Scientist: How can a small helical protein grip a patch of strands and loops where greasy side chains lie among polar and charged ones? The target is the copper chaperone PCu(A)C from unclassified Candidatus Rokubacteria, possibly just one domain of it.

Target sequence: MTSAILRHKWMLVALAVFAAGSLPWPQLAWAPTAVEYIFDPVGLATGQTARVAVHNSTGEDALVVIAIKDAITGAILLKTEATIVGPGKGTTVDLPAVQLPAVQLPAVQRTEIIAILNVSSFSGAAINFRKLPFAISLQVVDDETGKTTAVGHCCGASIEPGPH

Starting minibinder, 67 residues: MSAYEVLSMLKSFIEDAKNGKKINKDKAREAIKIARKFLKDNEDSDDLFIDFFIYYDIFILEYYLAQ

The two are predicted to dock like this:
């Protein structure tokens, strides 16, 4: 029963992909579309960790890439490989400040960071920006206590068509 | 090789697979290796949008190869 359910679920995803590829207009509509979330800057200091989380509410598999940049210099501080996040599932990425050169110095040393999250579904279905199907967060947590010390607000989301 | 050329290479195999054309699986797997190497060689790039769609095309092509 479990194997049949998993096979049936996978076949539904496969059929959606194949069906999309068989029509001339759906090739244009199935050019992949991503949502790019860019969070407001937050400070990350010695003894803290930045955590980015995403929950996939789309009902289907989602491709997720997460990056954290130095908000001042633009340098990539962390960039994940792509991961697949299943329906109703989530993933997190941590960036401990101790891993950054800017926060290797005494306690007042900090850097400003932004998080960028790119997500898309594999069906190529249009993501409805009025009903965003992902729950996302950027938190700064204290390493010693585990408490959240700051939250980065989600600034803007854009829906980006892929290159042709 | 540019990111655009990497995408074009991957999309060529994907388009053939979508149209039911026989694709050379070894050449398609080599294209995936080239694309993954490009991503690794350019991990400092801030063009996250292009990198995302290279990953997307890799996963789609891998899906077709697993059929």
């Amino acid at each position: 029963m479990t194997s049949a359910i998993l096979r049936h679920k996978w076949m539904l995803v496969a059929l959606a992909v194949f069906a999309a590829g068989s029509l001339p207009w759906p090739q244009l509509a199935w050019a992949p579309t991503a949502v790019e979330y860019i969070f407001d800057p937050v400070g990350l200091a010695t003894g803290q960790t930045a955590r980015v989380a995403v929950h996939n509410s789309t009902g289907e598999d989602a491709l997720v890439v997460i990056a954290i940049k130095d908000a001042i210099t633009g340098a990539i501080l962390l960039k994940t490989e792509a991961t697949i996040v299943g329906p109703g599932k989530g993933t997190t990425v941590d960036l401990p400040a101790v891993q950054l050169p800017a926060v290797q110095l005494p306690a007042v040393q900090r850097t400003e960071i932004i998080a960028i999250l790119n997500v898309s579904s594999f069906s190529g279905a249009a993501i409805n920006f009025r009903k965003l199907p992902f729950a996302i967060s950027l938190q700064v947590v204290d390493d010693e206590t585990g408490k959240t010390t700051a939250v980065g607000h989600c600034c803007g989301a854009s829906i980006e068509p892929g290159p042709h | 090789m540019s990111a655009y050329e990497v995408l074009s290479m991957l999309k060529s195999f994907i388009e053939d697979a979508k149209n039911g054309k026989k694709i050379n699986k070894d050449k398609a797997r080599e294209a995936i290796k080239i694309a993954r190497k490009f991503l690794k060689d350019n991990e400092d790039s801030d063009d996250l949008f292009i990198d995302f769609f290279i990953y997307y095309d890799i996963f789609i092509l891998e899906y077709y190869l697993a059929q």

Colleague: Mostly through its third helix, which lays Leu48 and a row of aromatic residues across the site. All structures and outcomes here are computed, with no experiment behind them. Each mutant is compared with the parent sequence, meaning the best design so far.

Scientist: What does Asp57→Gly do in that helix?

Colleague: Predicted affinity rises, and this becomes the parent sequence. The aspartate has no steady contact, while glycine just grazes target Trp30. Binder Leu7 and Lys11 now also meet Trp30, so removing the side chain may make room for the indole ring.

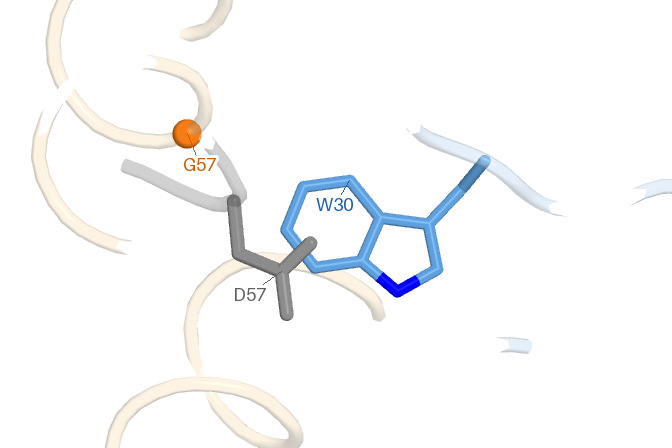
Asp57→Gly near target Trp30, with the old side chain gray, the new one orange and target residues blue. Only one of the repeated predictions is pictured each time, with dashes for its possible hydrogen bonds; the description keeps to bonds found in a majority of the models.

Scientist: And Asp51→Phe with Tyr63→Phe?

Colleague: The pair is predicted to be severely damaging, with no reliable placement on the target. Asp51 forms a salt bridge to target Lys79, whereas binder Tyr63 has no steady partner in the parent. The lost charge is the likelier cause, though the pair cannot establish that.

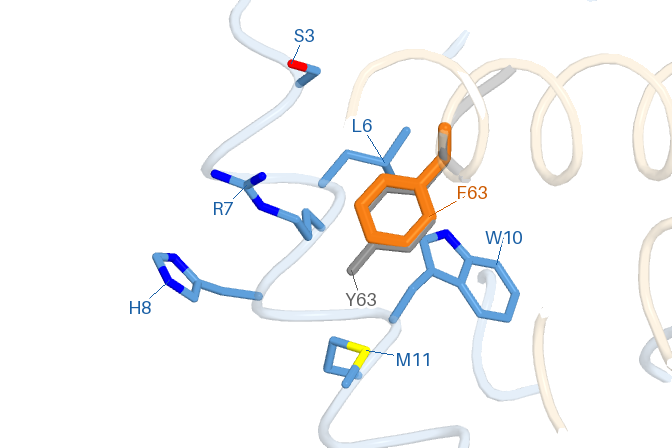
Tyr63→Phe laid onto the parent's pose, near target Arg7, Trp10 and Met11.

Scientist: What about adding a hydroxyl with Phe59→Tyr?

Colleague: The modelled interface deteriorates. Phenylalanine rests on target Leu63, Ala82 and Ile84; tyrosine keeps Ile84 and reaches Phe122 but leaves the other two. That nonpolar patch probably accommodates a hydroxyl poorly.

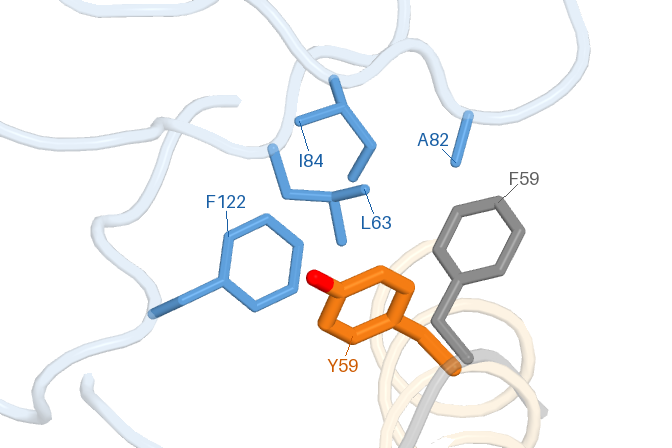
Phe59→Tyr among target Leu63, Ala82, Ile84 and Phe122.

Scientist: How does Asp46→Gln fare, in the loop before that helix?

Colleague: Predicted affinity holds about level, so the parent stays. A salt bridge to target Lys69 gives way to hydrogen bonds with Lys69 and the Gly74 backbone, plus contact with Ile76. The exchange seems roughly even.

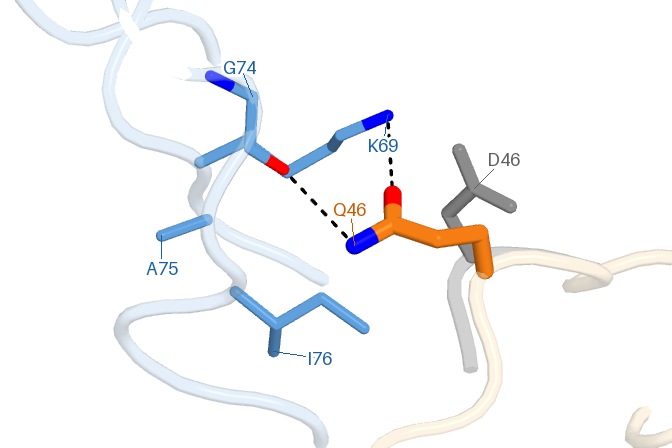
Asp46→Gln beside target Lys69, Gly74 and Ile76.

Scientist: Take Leu48→Met together with Phe52→Glu.

Colleague: The calculation strongly disfavors them and finds no dependable bound arrangement. In the parent, Leu48 touches target Ala67, Lys79 and Ile116, and Phe52 sits among Ala34, Leu63, Val65 and residues 118 to 120. Burying a carboxylate there is probably costly, but methionine may share the blame.

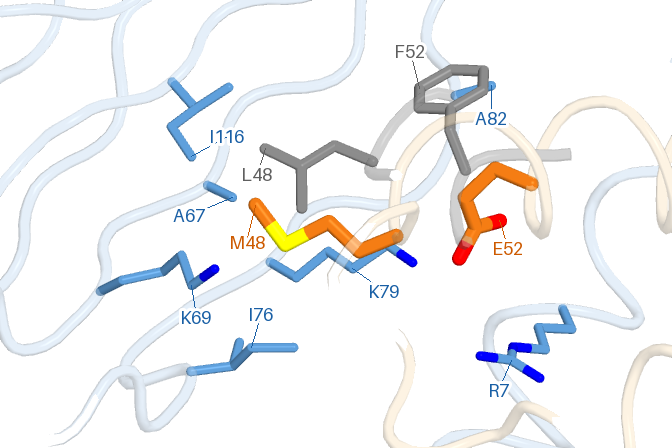
Phe52→Glu and Leu48→Met, with target Ala67, Lys79, Ala82 and Ile116.

Scientist: In the first helix, what comes of Lys11→Arg?

Colleague: It is predicted to be tolerated, without enough gain to be kept. Arginine, also long and positive, reproduces lysine's contacts with target Trp30 and His164, including the hydrogen bond to the His164 backbone.

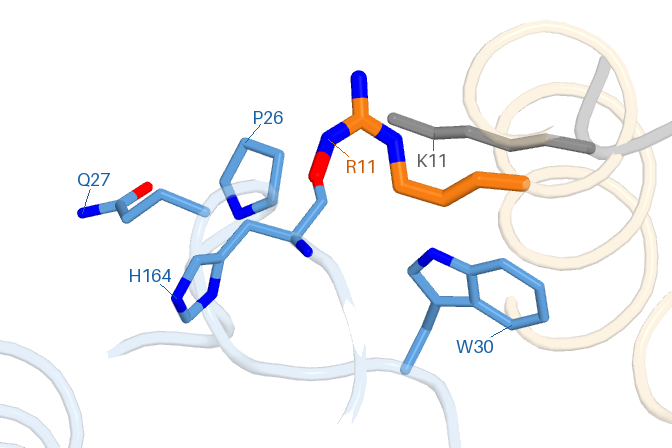
Lys11→Arg near target Trp30 and His164.

Scientist: And reversing the charge, Lys11→Glu?

Colleague: Predicted affinity falls. Glutamate touches target Leu28 and Trp30 but lets go of His164. The first helix picks up target Trp25 and Pro26, while binder Phe49 loses Asn118 and Phe53 loses Pro163. That wider rearrangement may matter more than the missing hydrogen bond.

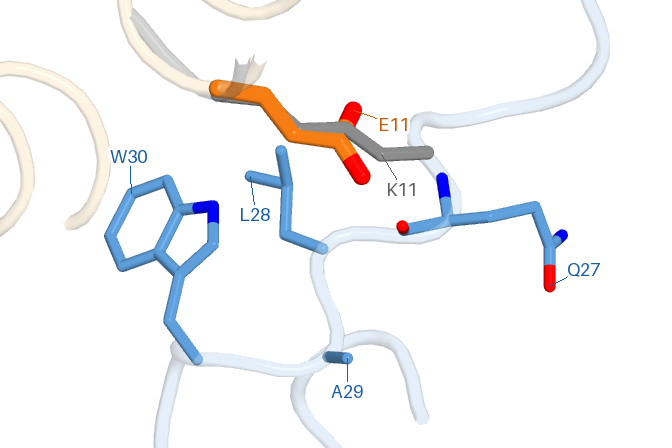
Lys11→Glu near target Leu28 and Trp30, with the parent binder laid onto the new pose.

Scientist: What happens with Phe49→Leu and Phe53→Met?

Colleague: The modelled interface deteriorates sharply. Phe49 covers target Ala34, Glu36, Asn118 and Glu160, but leucine only brushes Ala34 and Asn118. Phe53 spans Ala31, Ala34, Glu160, Gly162 and Pro163, while methionine keeps just Ala31. Broad rings appear to suit this stretch, though their separate contributions are unresolved.

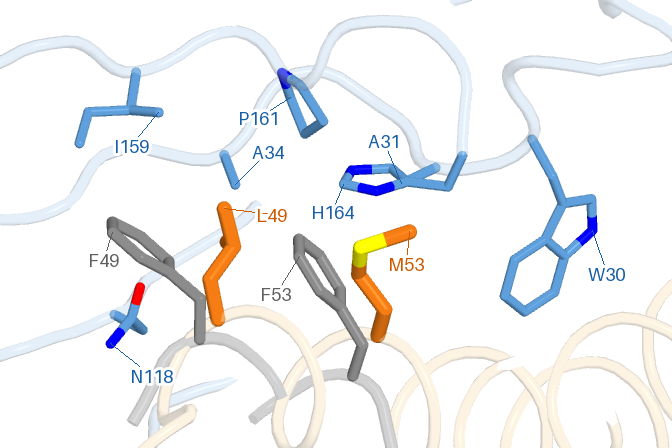
Phe49→Leu and Phe53→Met near target Ala31, Ala34, Asn118 and Pro161.

Scientist: What about Asp51→Lys alone?

Colleague: It is heavily disfavored by the calculation, leaving no credible binding pose. A positive charge replaces the partner of target Lys79, presumably turning attraction into repulsion. This also supports the suspicion about Asp51→Phe.

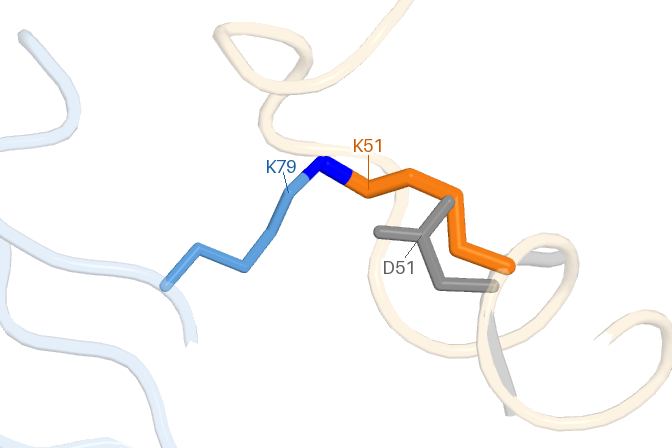
Asp51→Lys laid onto the parent's pose, beside target Lys79.

Scientist: And Gly57→Met?

Colleague: Predicted affinity drops steeply, and the binder finds no convincing position. Glycine lies just against target Trp30, where methionine could crowd the ring. Since aspartate also does worse than glycine, space seems to be what this spot needs.

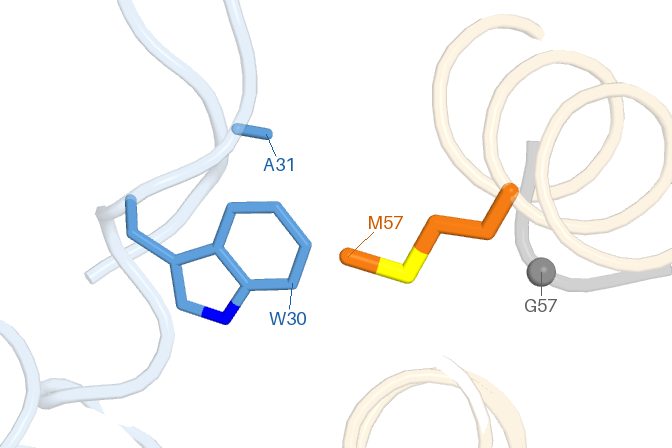
Gly57→Met near target Trp30 and Ala31.

Scientist: How does the neighboring Tyr56→His do?

Colleague: That mutation is predicted to be damaging. Histidine retains target Trp30, Pro32, Leu63 and Phe122, even adding a hydrogen bond to the Phe122 backbone, but loses Ala31. The larger tyrosine probably fills this hydrophobic site better.

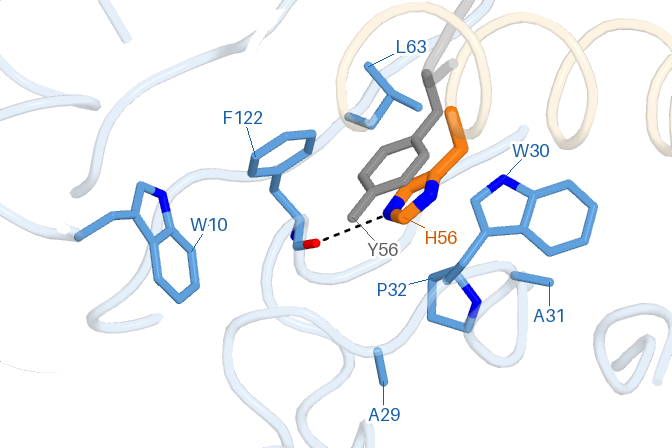
Tyr56→His among target Trp30, Ala31, Pro32, Leu63 and Phe122.

Scientist: Consider Tyr55→Met with Tyr63→Trp.

Colleague: The calculation disfavors this mutant by a wide margin and cannot place it reliably. Tyr55 normally lies on target Glu81 and Ala82, while binder Tyr63 has no lasting contact. Losing one ring or enlarging the other could be responsible.

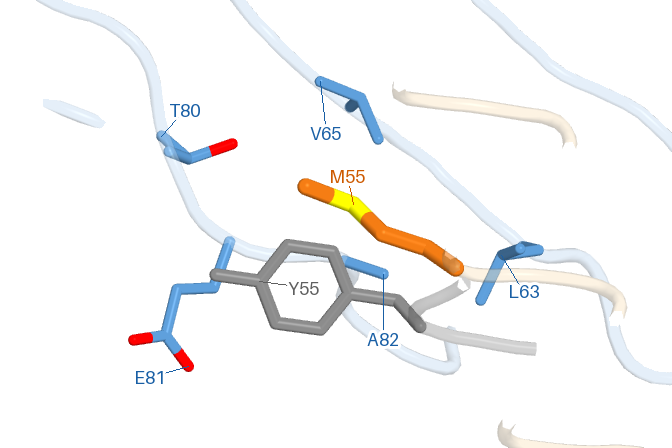
Tyr55→Met near target Val65, Glu81 and Ala82.

Scientist: What does Phe52→His give?

Colleague: The modelled interface improves greatly, making this the parent sequence. Histidine keeps phenylalanine's contacts with target Ala34, Leu63, Val65 and residues 118 to 120. It adds hydrogen bonds to Ser120 and to both the side chain and backbone of Asn118. The pocket has a greasy side and a polar side, and an imidazole ring can plausibly satisfy both.

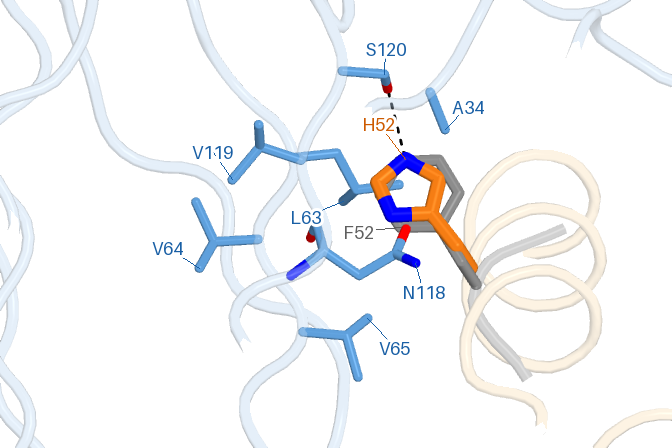
Phe52→His among target Ala34, Leu63, Val65, Asn118 and Ser120.

Scientist: And Glu43→Phe with Tyr55→Leu?

Colleague: Together they lower predicted affinity. Phe43 preserves the backbone hydrogen bond to target Lys79 and adds packing with Ile76, Leu78 and Lys79. Leu55 keeps Ala82 but loses Glu81, and binder Ile60 parts from Phe122. Those losses may outweigh the gains, though neither mutation is isolated.

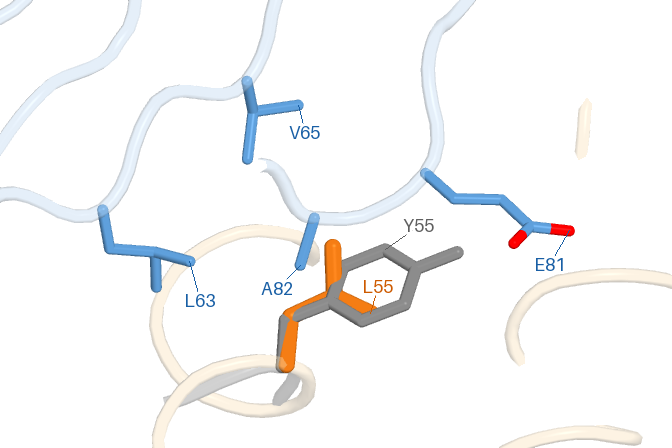
Tyr55→Leu near target Glu81 and Ala82, with the parent binder laid onto the new pose.

Scientist: Does Lys37→Gln, in the second helix, change anything?

Colleague: The prediction is essentially unchanged, and the parent stands. Neither side chain has a steady contact with the target.

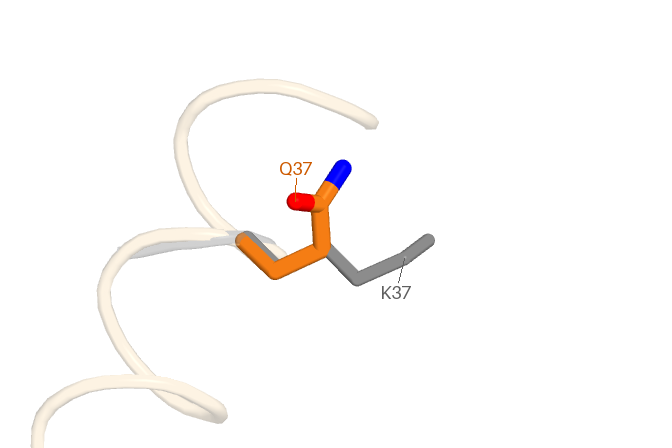
Lys37→Gln, with no target residue close enough to be drawn.

Scientist: What about Lys11→Gly with Lys18→Arg?

Colleague: This pair is predicted to be advantageous and is carried forward. Gly11 gives up target His164 and only skims Trp30, but Arg18 hydrogen-bonds to the Trp30 backbone, where lysine made only a glancing contact with that residue. Binder Phe53 also gains Ala31. The credit cannot be divided, but the bond from position 11 to His164 is evidently dispensable here.

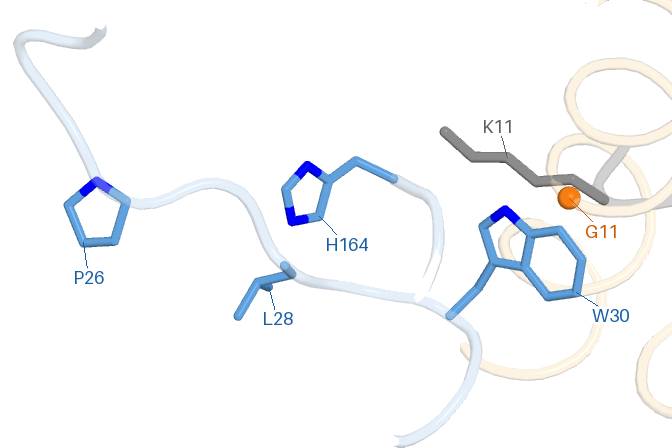
Lys11→Gly near target Leu28, Trp30 and His164.

Scientist: And Glu43→Gln?

Colleague: Predicted affinity barely moves, so it is not adopted. Both residues reach target Lys79 through a backbone hydrogen bond, which probably explains why the charge matters little.

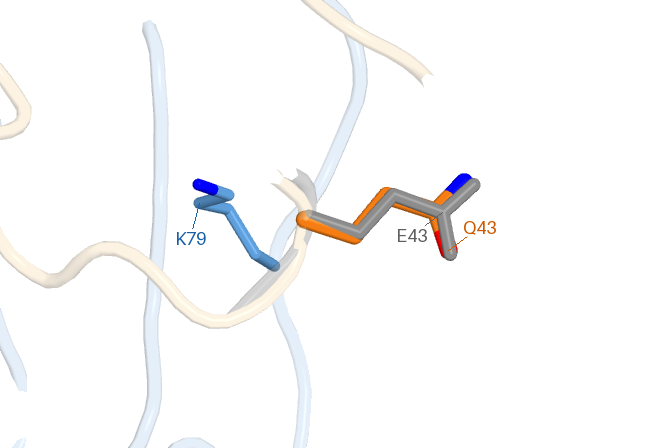
Glu43→Gln beside target Lys79.

Scientist: How do Asp51→Trp and Tyr56→Ile fare?

Colleague: They are predicted to be very damaging, with no trustworthy complex emerging. Tryptophan cannot form the salt bridge to target Lys79, and isoleucine removes the ring that lies against Trp30, Pro32 and Phe122. Either loss could contribute.

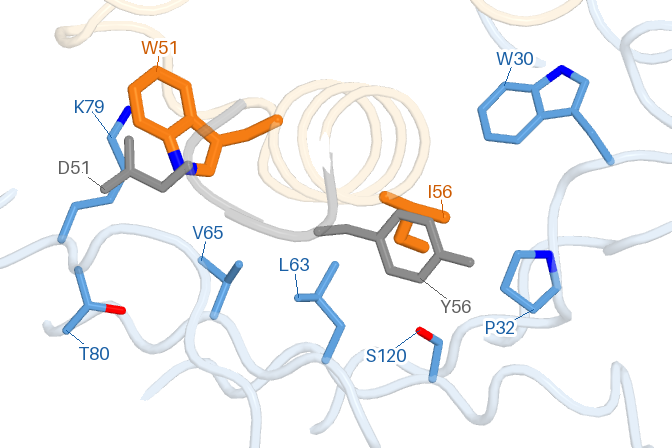
Asp51→Trp and Tyr56→Ile near target Trp30, Pro32, Leu63 and Lys79.

Scientist: Which design comes out best overall?

Colleague: The one carrying Asp57→Gly, Phe52→His, Lys11→Gly and Lys18→Arg. Its modelled interface is confidently placed and far better than the starting one.

Final sequence: MSAYEVLSMLGSFIEDARNGKKINKDKAREAIKIARKFLKDNEDSDDLFIDHFIYYGIFILEYYLAQ

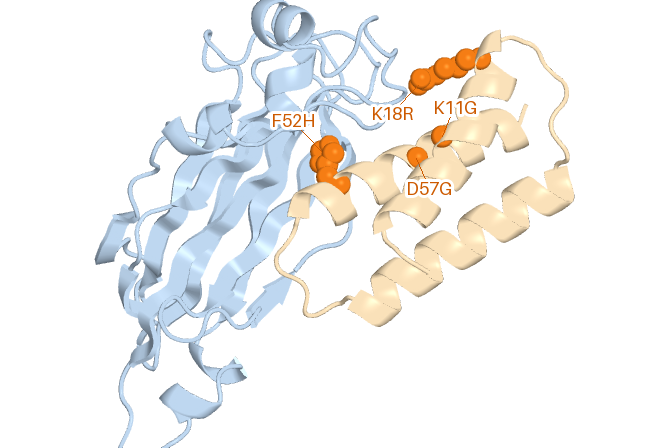
The final complex, with the target pale blue, the binder pale orange and the side chains that differ from the start as orange spheres.

Scientist: So what does this target want from a binder?

Colleague: The predictions favor an interface carried by the third helix. Position 52 does best with histidine, packing and hydrogen-bonding beside target Asn118 and Ser120. Position 51 calls for aspartate opposite Lys79, and position 57 for glycine next to Trp30. Tyr56 and Phe59 suit the hydrophobic surface around target Leu63. Leu48, Phe49, Phe53 and Tyr55 also look worth keeping, as does Arg18 with Gly11, although that evidence comes from paired mutations. Positions 37, 43 and 46 tolerate glutamine.

The calculations argue against a positive charge at 51, bulk at 57, a hydroxyl at 59, glutamate at 11 and smaller replacements for Tyr56. An added hydrogen bond seems most useful when the existing packing survives, as it does with His52.